Student: The target is glutaredoxin 3 from the mosquito Culex pipiens, possibly one domain of it, and the binder is an 82-residue helical minibinder. These are the two chains.
Target sequence: MANTIVTSVDQYNKLISSPALTVTLFSADWAEQCKQILAVMTELAKQFSVVQFVDVPAEELSEVAIKHQIDAVPTVIFFQAEKAIVRIDGVDIAALTTNC
Starting binder: MSEKISPENFEEIVEILNELFKELSKEIGGVDEEIVRDFLSLIHRLKEAYENGNHERIVFVLRLIIKLLEELFRLRFKRRSQ

Predicted starting complex, target first:
Amino acid sequence: MANTIVTSVDQYNKLISSPALTVTLFSADWAEQCKQILAVMTELAKQFSVVQFVDVPAEELSEVAIKHQIDAVPTVIFFQAEKAIVRIDGVDIAALTTNC
Amino acid sequence: MSEKISPENFEEIVEILNELFKELSKEIGGVDEEIVRDFLSLIHRLKEAYENGNHERIVFVLRLIIKLLEELFRLRFKRRSQ
């Protein structure tokens, strides 16, 4: 399975409203560390098929990034029914895998 | 629509950011090449956002720049304690 790349605010809001766990990466194409996190997310998606894995290009959806006070990339937020339940600032593969 | 920052004021903002980065880098004895590349990329993205008149992107990119400078400021105190 592939990570869902978000292209609009409406799509973003729909995805995080799911009662299923949504693992949301705020990313930027110039940030090399995001590639590492995306690769781990791709592997986790194979193991946790009911979990949504979502890539938000933070510059393109800057309104969303500002709303969540994103001040560094990568940042991962776990959502369930629109509630942010876990936030991981920076690269922390252990935290990413443990919270799935 | 918000009023656009004048080209003169924008150039001054960029100059201030560059001077802060340079001074902080010097005070901690230099920074990793990755940090330099990240800062330069962010300055480029700020200029693009300004040229395109995208206010939200300007705010977001500026936030990233300020956080990077804040981290360098914090590292300055760590290096002094060693």
């Amino acid at each position: 399975m592939a990570n869902t790349i978000v292209t609009s605010v409406d799509q973003y809001n729909k995805l995080i409203s799911s009662p299923a766990l949504t693992v949301t990466l705020f990313s930027a194409d110039w940030a090399e560390q995001c590639k590492q996190i995306l690769a781990v997310m791709t592997e986790l998606a194979k193991q946790f098929s009911v979990v949504q894995f979502v890539d938000v290009p933070a510059e393109e959806l800057s309104e969303v990034a500002i709303k969540h006070q994103i001040d560094a990339v990568p940042t991962v937020i776990f959502f369930q029914a629109e509630k942010a339940i876990v936030r991981i600032d920076g690269v922390d593969i252990a935290a990413l895998t443990t919270n799935c | 629509m918000s009023e656009k920052i004048s080209p003169e004021n924008f150039e001054e903002i960029v100059e201030i950011l560059n001077e802060l980065f340079k001074e902080l880098s010097k005070e901690i004895g230099g920074v990793d090449e990755e940090i330099v590349r990240d800062f330069l990329s962010l300055i480029h993205r700020l200029k693009e956002a300004y040229e395109n008149g995208n206010h939200e992107r300007i705010v977001f990119v500026l936030r990233l720049i300020i956080k990077l400078l804040e981290e360098l400021f914090r590292l300055r105190f760590k290096r002094r304690s060693q």
How does the starting design sit on the target?

Tutor: That is unclear. The model gives no placement for it that can be trusted, so we can't say which of its residues touch the target. Everything here is computed, not measured: models generate the interfaces, and the effects on binding are predicted by scoring them. The starting design is our first parent, and an edit is carried forward only if its mutant outscores the current parent.

Student: The first mutant is F60L, in the binder's helix 3. I'm tempted to drop it from the panel. Would that mean missing a better binder?

Tutor: No, it is predicted to bind about the same, so the parent stays as it is. Phe60 and Leu60 are both oily, but neither model places them reliably, so the contacts can't tell us more.

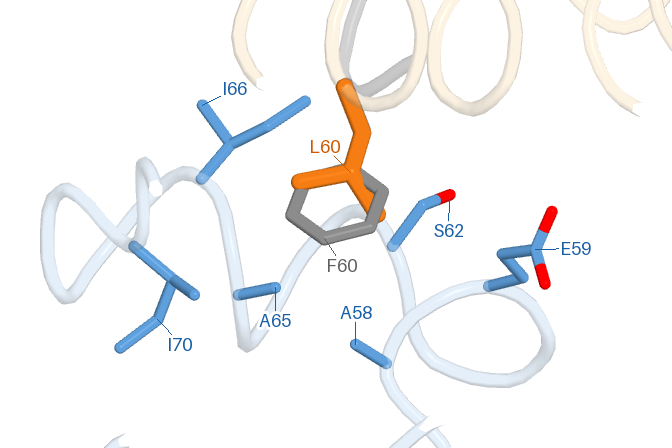
Close-up of F60L, with the old side chain in gray, the new one in orange and target residues including Glu59, Ala65 and Ile66 in blue. Dashes in these pictures mark polar contacts in a single prediction; the discussion ignores those that don't recur across predictions.

Student: Next is a double mutant in helix 3, R63I with L64F. How would you categorise it: affinity-enhancing, affinity-reducing or affinity-neutral?

Tutor: Affinity-reducing, by prediction, and the parent is kept. One edit swaps a positive charge for an oily chain, and the other swaps an oily chain for an aromatic ring. Neither version has a dependable pose, so the contacts don't explain the drop, and we can't say which edit causes it.

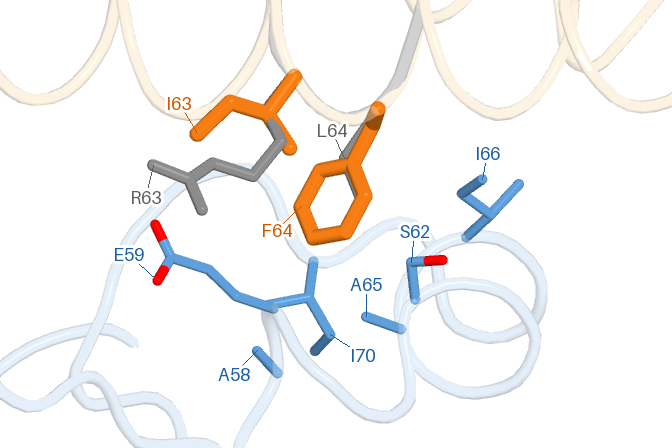
Close-up of R63I and L64F, with the old binder laid onto the new pose, near the target's Glu59, Ala65, Ile66 and Ile70.

Student: Then E56L with R57L, also in helix 3. How does this mutant fare against the target compared with the parent?

Tutor: It is expected to fare worse, so the parent is unchanged. The pair replaces a negative and a positive side chain with two oily ones. Again there is no reliable pose before or after, so the reason stays open.

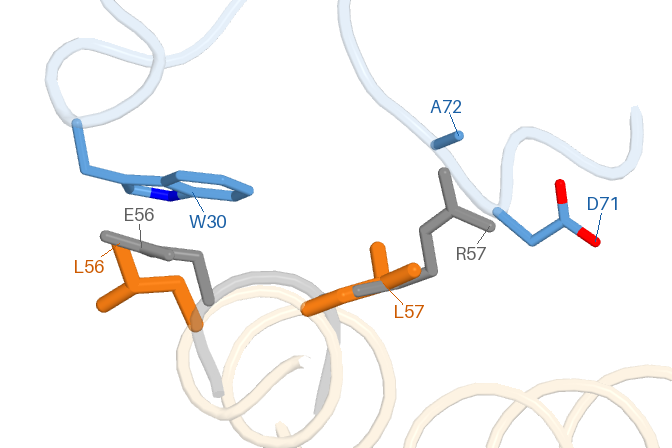
Close-up of E56L and R57L, with the old binder laid onto the new pose, near the target's Trp30, Asp71 and Ala72.

Student: Now R45H, in helix 2, is combined with F60L. Is this pair a gain-of-affinity change?

Tutor: Yes, affinity is predicted to improve, and the mutant becomes the new parent. It also has contacts we can read. His45 rests against the target's Trp30 and Glu59 and hydrogen-bonds to Glu59, while Leu60 lies against the target's Ala58, Glu59, Ser62 and Ala65. F60L alone made no difference earlier, so the histidine probably matters here, either by itself or together with Leu60.

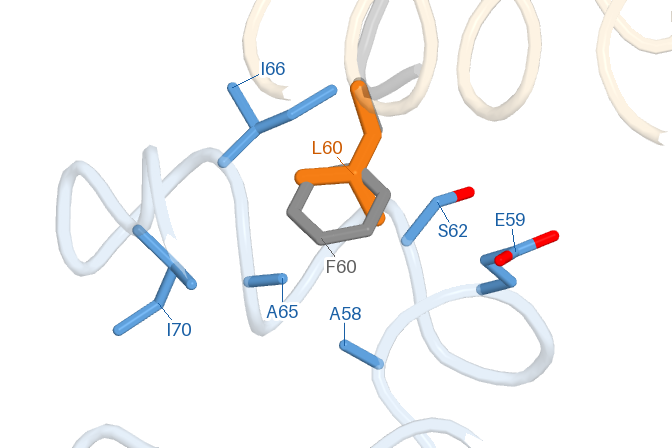
Close-up of F60L in the double mutant, near the target's Ala58, Glu59, Ser62, Ala65 and Ile66.

Student: From that parent, L64F is tried alone. Is this mutant a weaker or stronger partner for the target?

Tutor: Stronger, according to the prediction, and it becomes the parent. Leu64 touches the target's Asp71 and Ala72. Phe64 keeps both and adds Trp30, Ile70 and Val73. The likely reason is that a larger aromatic side chain covers more of this mostly oily patch. That seems to outweigh the loss of a hydrogen bond from the backbone of the binder's Arg57 to the target's Ser62.

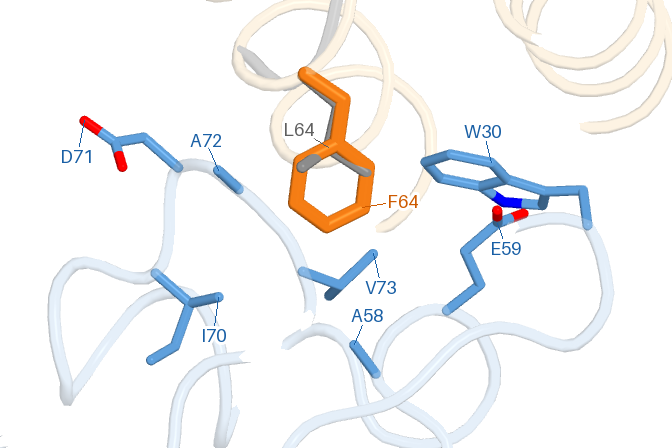
Close-up of L64F, near the target's Trp30, Ile70, Asp71, Ala72 and Val73.

Student: The next mutant pairs H45R with V59I. Should it be dropped from the panel, or would we miss a better binder?

Tutor: Drop it; binding is predicted to decline, and the parent stays. That is surprising on paper. Arg45 forms salt bridges with the target's Asp29 and Glu59, where His45 had a hydrogen bond to Glu59. Residue 59 of the binder touches the target's Ile66 either way. Meanwhile the binder's Arg57 gives up its own salt bridge with Glu59 for a hydrogen bond to that residue's backbone. Perhaps the two arginines compete for one glutamate, but the contacts don't settle it.

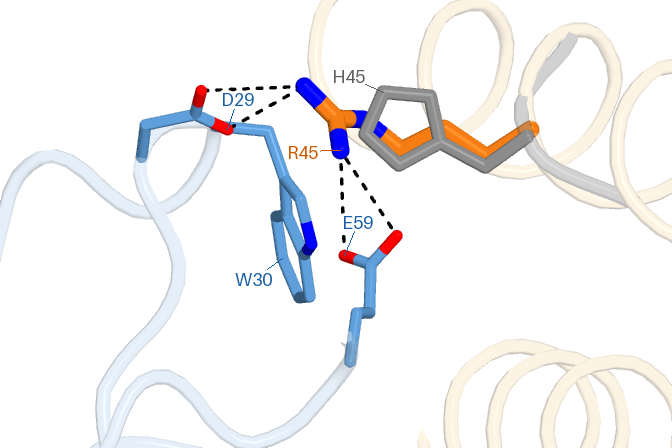
Close-up of H45R, near the target's Asp29, Trp30 and Glu59.

Student: R57L now comes alone. Is it affinity-enhancing, affinity-reducing or affinity-neutral?

Tutor: Affinity-neutral, as predicted, so the parent is unchanged. Arg57 lies against the target's Glu59 and forms a salt bridge with it. Leu57 loses the salt bridge but still lies against Glu59, which may be why so little changes.

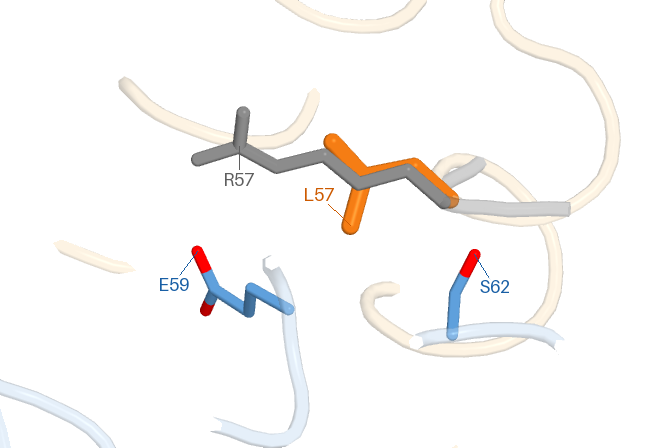
Close-up of R57L, near the target's Glu59 and Ser62.

Student: What about E56Q with R57K? How does that mutant compare with the parent?

Tutor: It is predicted to fare about equally, and the parent stays. Lys57 still touches the target's Glu59 but makes its salt bridge with neighbouring Glu60. Gln56 keeps Glu56's contact with the target's Ile66 and adds one with Glu63. The positive charge at 57 is kept, which fits a small net effect.

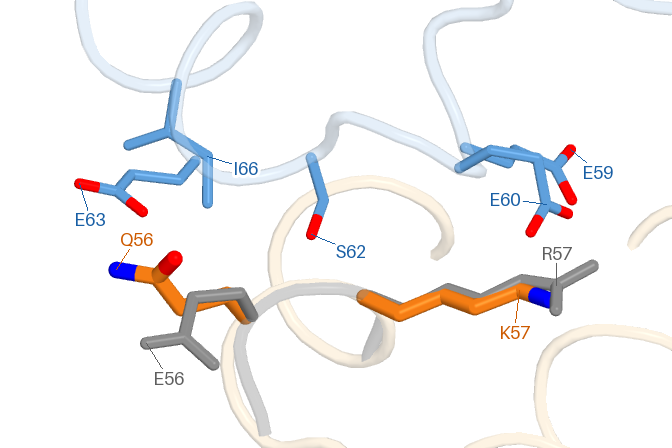
Close-up of E56Q and R57K, near the target's Glu59, Glu60, Ser62, Glu63 and Ile66.

Student: Next, E34D in helix 2 is paired with F64K in helix 3. Is this a gain-of-affinity change?

Tutor: No, it is predicted to reduce affinity severely, and the parent is kept. Glu34 has hardly any contact with the target, whereas Phe64 covers Trp30, Ile70, Asp71, Ala72 and Val73. With both edits the confident pose is gone. A charged lysine is a poor match for that mostly oily patch, so F64K is the likelier culprit, though the pair doesn't prove it.

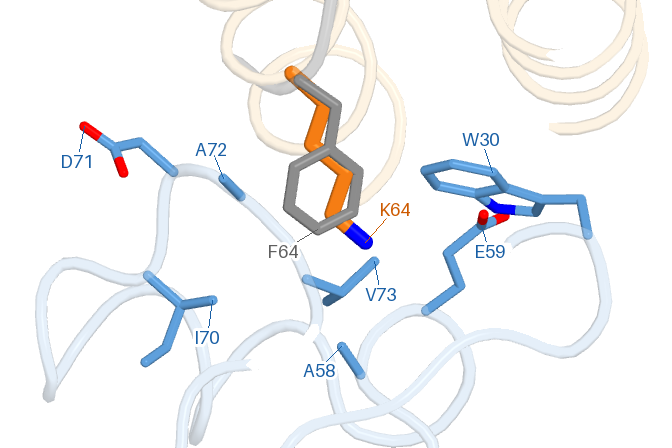
Close-up of F64K, with the mutant laid onto the earlier design's pose, near the target's Trp30, Ile70, Asp71, Ala72 and Val73.

Student: H45Q is a single edit. Does it make a weaker or stronger partner?

Tutor: Much weaker, the prediction says, so the parent stays. Gln45 still rests against the target's Glu59 but lacks the hydrogen bond His45 makes to it. Losing that bond is the plausible reason, as this is the only edit.

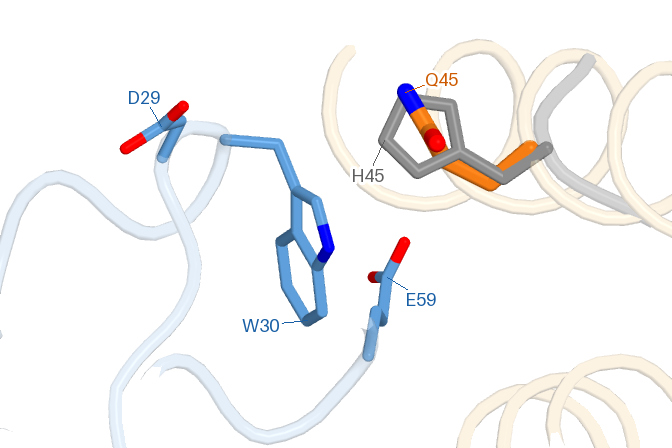
Close-up of H45Q, near the target's Asp29, Trp30 and Glu59.

Student: R57Q returns to position 57. If I drop it from the panel, do I miss a better binder?

Tutor: No, drop it; binding is expected to decline, and the parent is unchanged. Gln57 has neither the salt bridge nor any other listed contact with the target's Glu59, only a hydrogen bond from its backbone to Ser62. Leucine and lysine both kept touching Glu59 and cost little, so losing that contact may be what hurts.

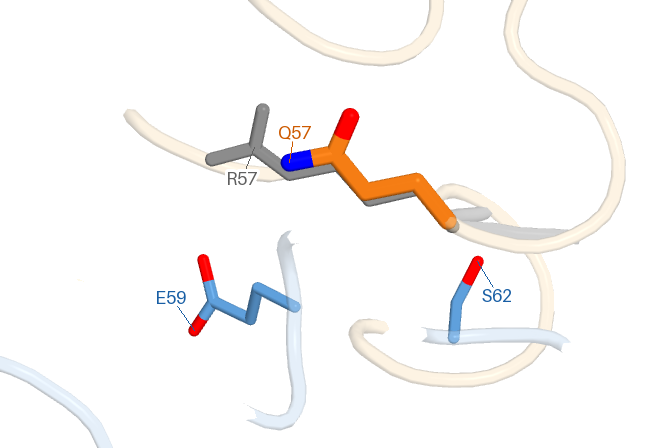
Close-up of R57Q, near the target's Glu59 and Ser62.

Student: How would you categorise H45F: affinity-enhancing, affinity-reducing or affinity-neutral?

Tutor: Strongly affinity-reducing, by prediction, and the parent stays. Phenylalanine keeps an aromatic ring but can't form the side-chain hydrogen bond that His45 makes to the target's Glu59. The model no longer finds a dependable pose, so a ring alone seems not to be enough here.

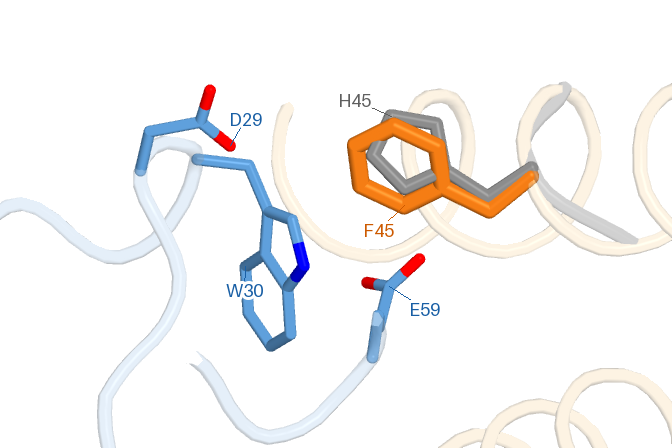
Close-up of H45F, with the mutant laid onto the earlier design's pose, near the target's Asp29, Trp30 and Glu59.

Student: Now E56L is joined by L60H. How does the mutant fare?

Tutor: Far worse, the scoring predicts, so the parent is kept. Leu60 lies against the target's Ala58, Glu59, Ser62, Ala65 and Ile66, and Glu56 touches Ile66. The mutant has no trustworthy pose. Putting a polar histidine where an oily side chain has so many contacts is a likely cause, but E56L could contribute.

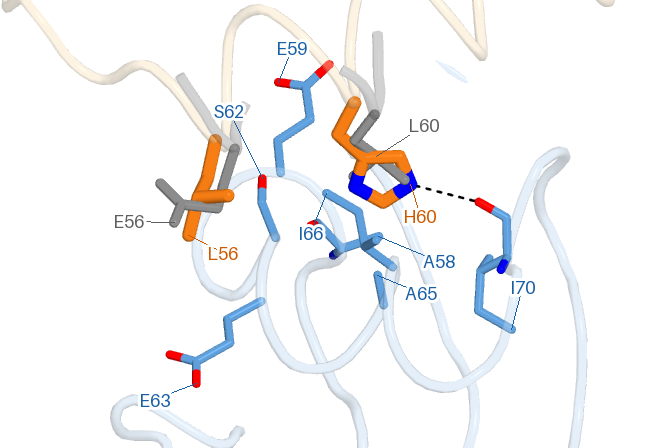
Close-up of E56L and L60H, near the target's Ala58, Glu59, Ser62, Ala65 and Ile66.

Student: R57F comes with K67R, both in helix 3. Is that a gain-of-affinity change?

Tutor: No, affinity is predicted to fall sharply, and the parent stays. Arg67 keeps Lys67's contact with the target's Asp71 and adds a salt bridge. Phe57 still touches Glu59 but has no salt bridge. Elsewhere, His45 loses its hydrogen bond to Glu59, and the binder's Asp38 and Ser41 lose contact with Trp30. The bulky ring at 57 may disturb the helix 2 side, though the pair can't prove that.

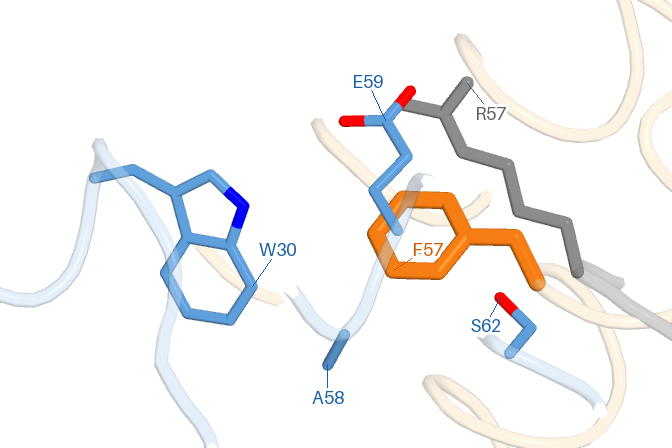
Close-up of R57F, near the target's Trp30, Ala58, Glu59 and Ser62.

Student: R63I is now tried alone. Is it a weaker or stronger partner for the target?

Tutor: Stronger, it is predicted, and it becomes the parent. Arg63 and Ile63 both rest against the target's Asp71, so the contacts don't explain the gain. One possibility is that arginine, with no salt bridge here, gains little from its charge. The same edit was in the losing pair with L64F, but that was on the starting design, so background seems to matter.

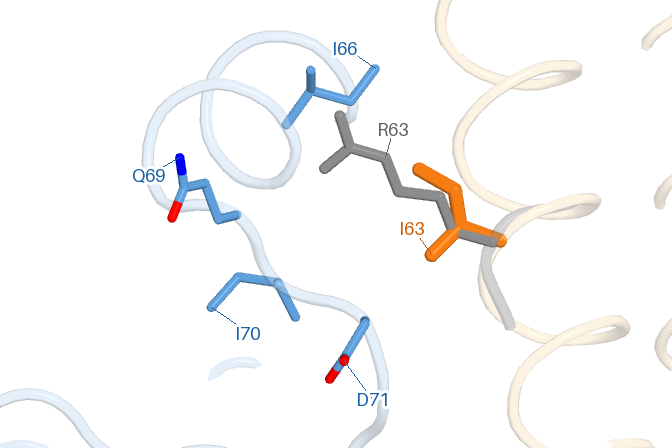
Close-up of R63I, near the target's Ile66, Gln69, Ile70 and Asp71.

Student: S41A, in helix 2, is paired with E56S, in helix 3. Drop it, or would we miss a better binder?

Tutor: Keep it; it is predicted to bind better, and it becomes the parent. Residue 41 touches the target's Trp30 as either serine or alanine. Glu56 lies against Ser62 and Ile66, while Ser56 hydrogen-bonds to Ser62, and the backbone of Arg57 does too. Those new bonds may help, but the two edits aren't separated.

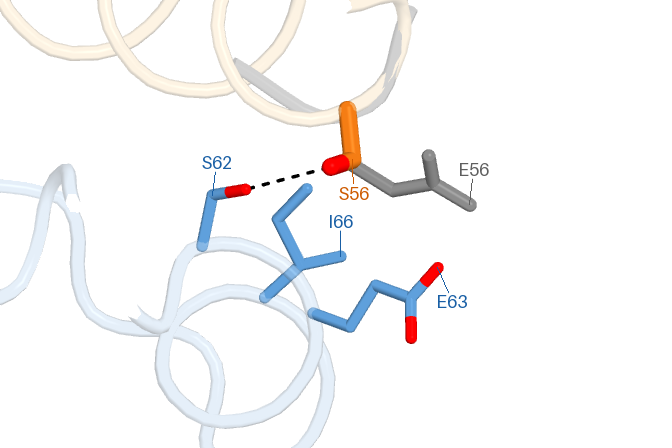
Close-up of E56S, near the target's Ser62, Glu63 and Ile66.

Student: So which design is the best overall?

Tutor: This last parent, which carries S41A, R45H, E56S, F60L, R63I and L64F. It is predicted to be far better than the starting design, and its modelled interface is confident.
Final binder: MSEKISPENFEEIVEILNELFKELSKEIGGVDEEIVRDFLALIHHLKEAYENGNHSRIVLVLIFIIKLLEELFRLRFKRRSQ

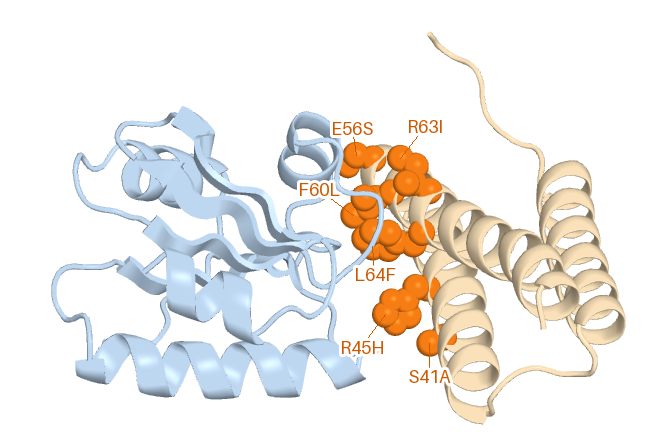
The whole final complex, with the target in pale blue, the binder in pale orange and the side chains that differ from the start as orange spheres.

Student: What does this target want from a binder?

Tutor: The predictions favor two neighbouring helices with different jobs. On helix 3, position 64 wants a large aromatic side chain against the target's Trp30 and the stretch from Ile70 to Val73. Position 60 wants an oily one, such as leucine, against Ala58, Glu59, Ser62, Ala65 and Ile66. Lysine at 64 and histidine at 60 both look like choices to avoid, though each was tested with a second edit.

On helix 2, position 45 favors histidine, which touches Glu59 and hydrogen-bonds to it. Glutamine and phenylalanine each score far worse alone, and arginine scores worse alongside V59I. Nearby, Asp38, Ala41 and Leu42 rest against Trp30.

Position 57 is more tolerant. Arginine, leucine and probably lysine serve, as long as they stay against Glu59. Glutamine does not, and phenylalanine looks risky. Position 56 seems to suit a small polar serine near Ser62, while leucine appears only in losing pairs. Isoleucine works at 63 in the later background, and Lys67 suits the acidic Asp71, with a salt bridge in the final model. Whether any of these designs truly binds is still unknown.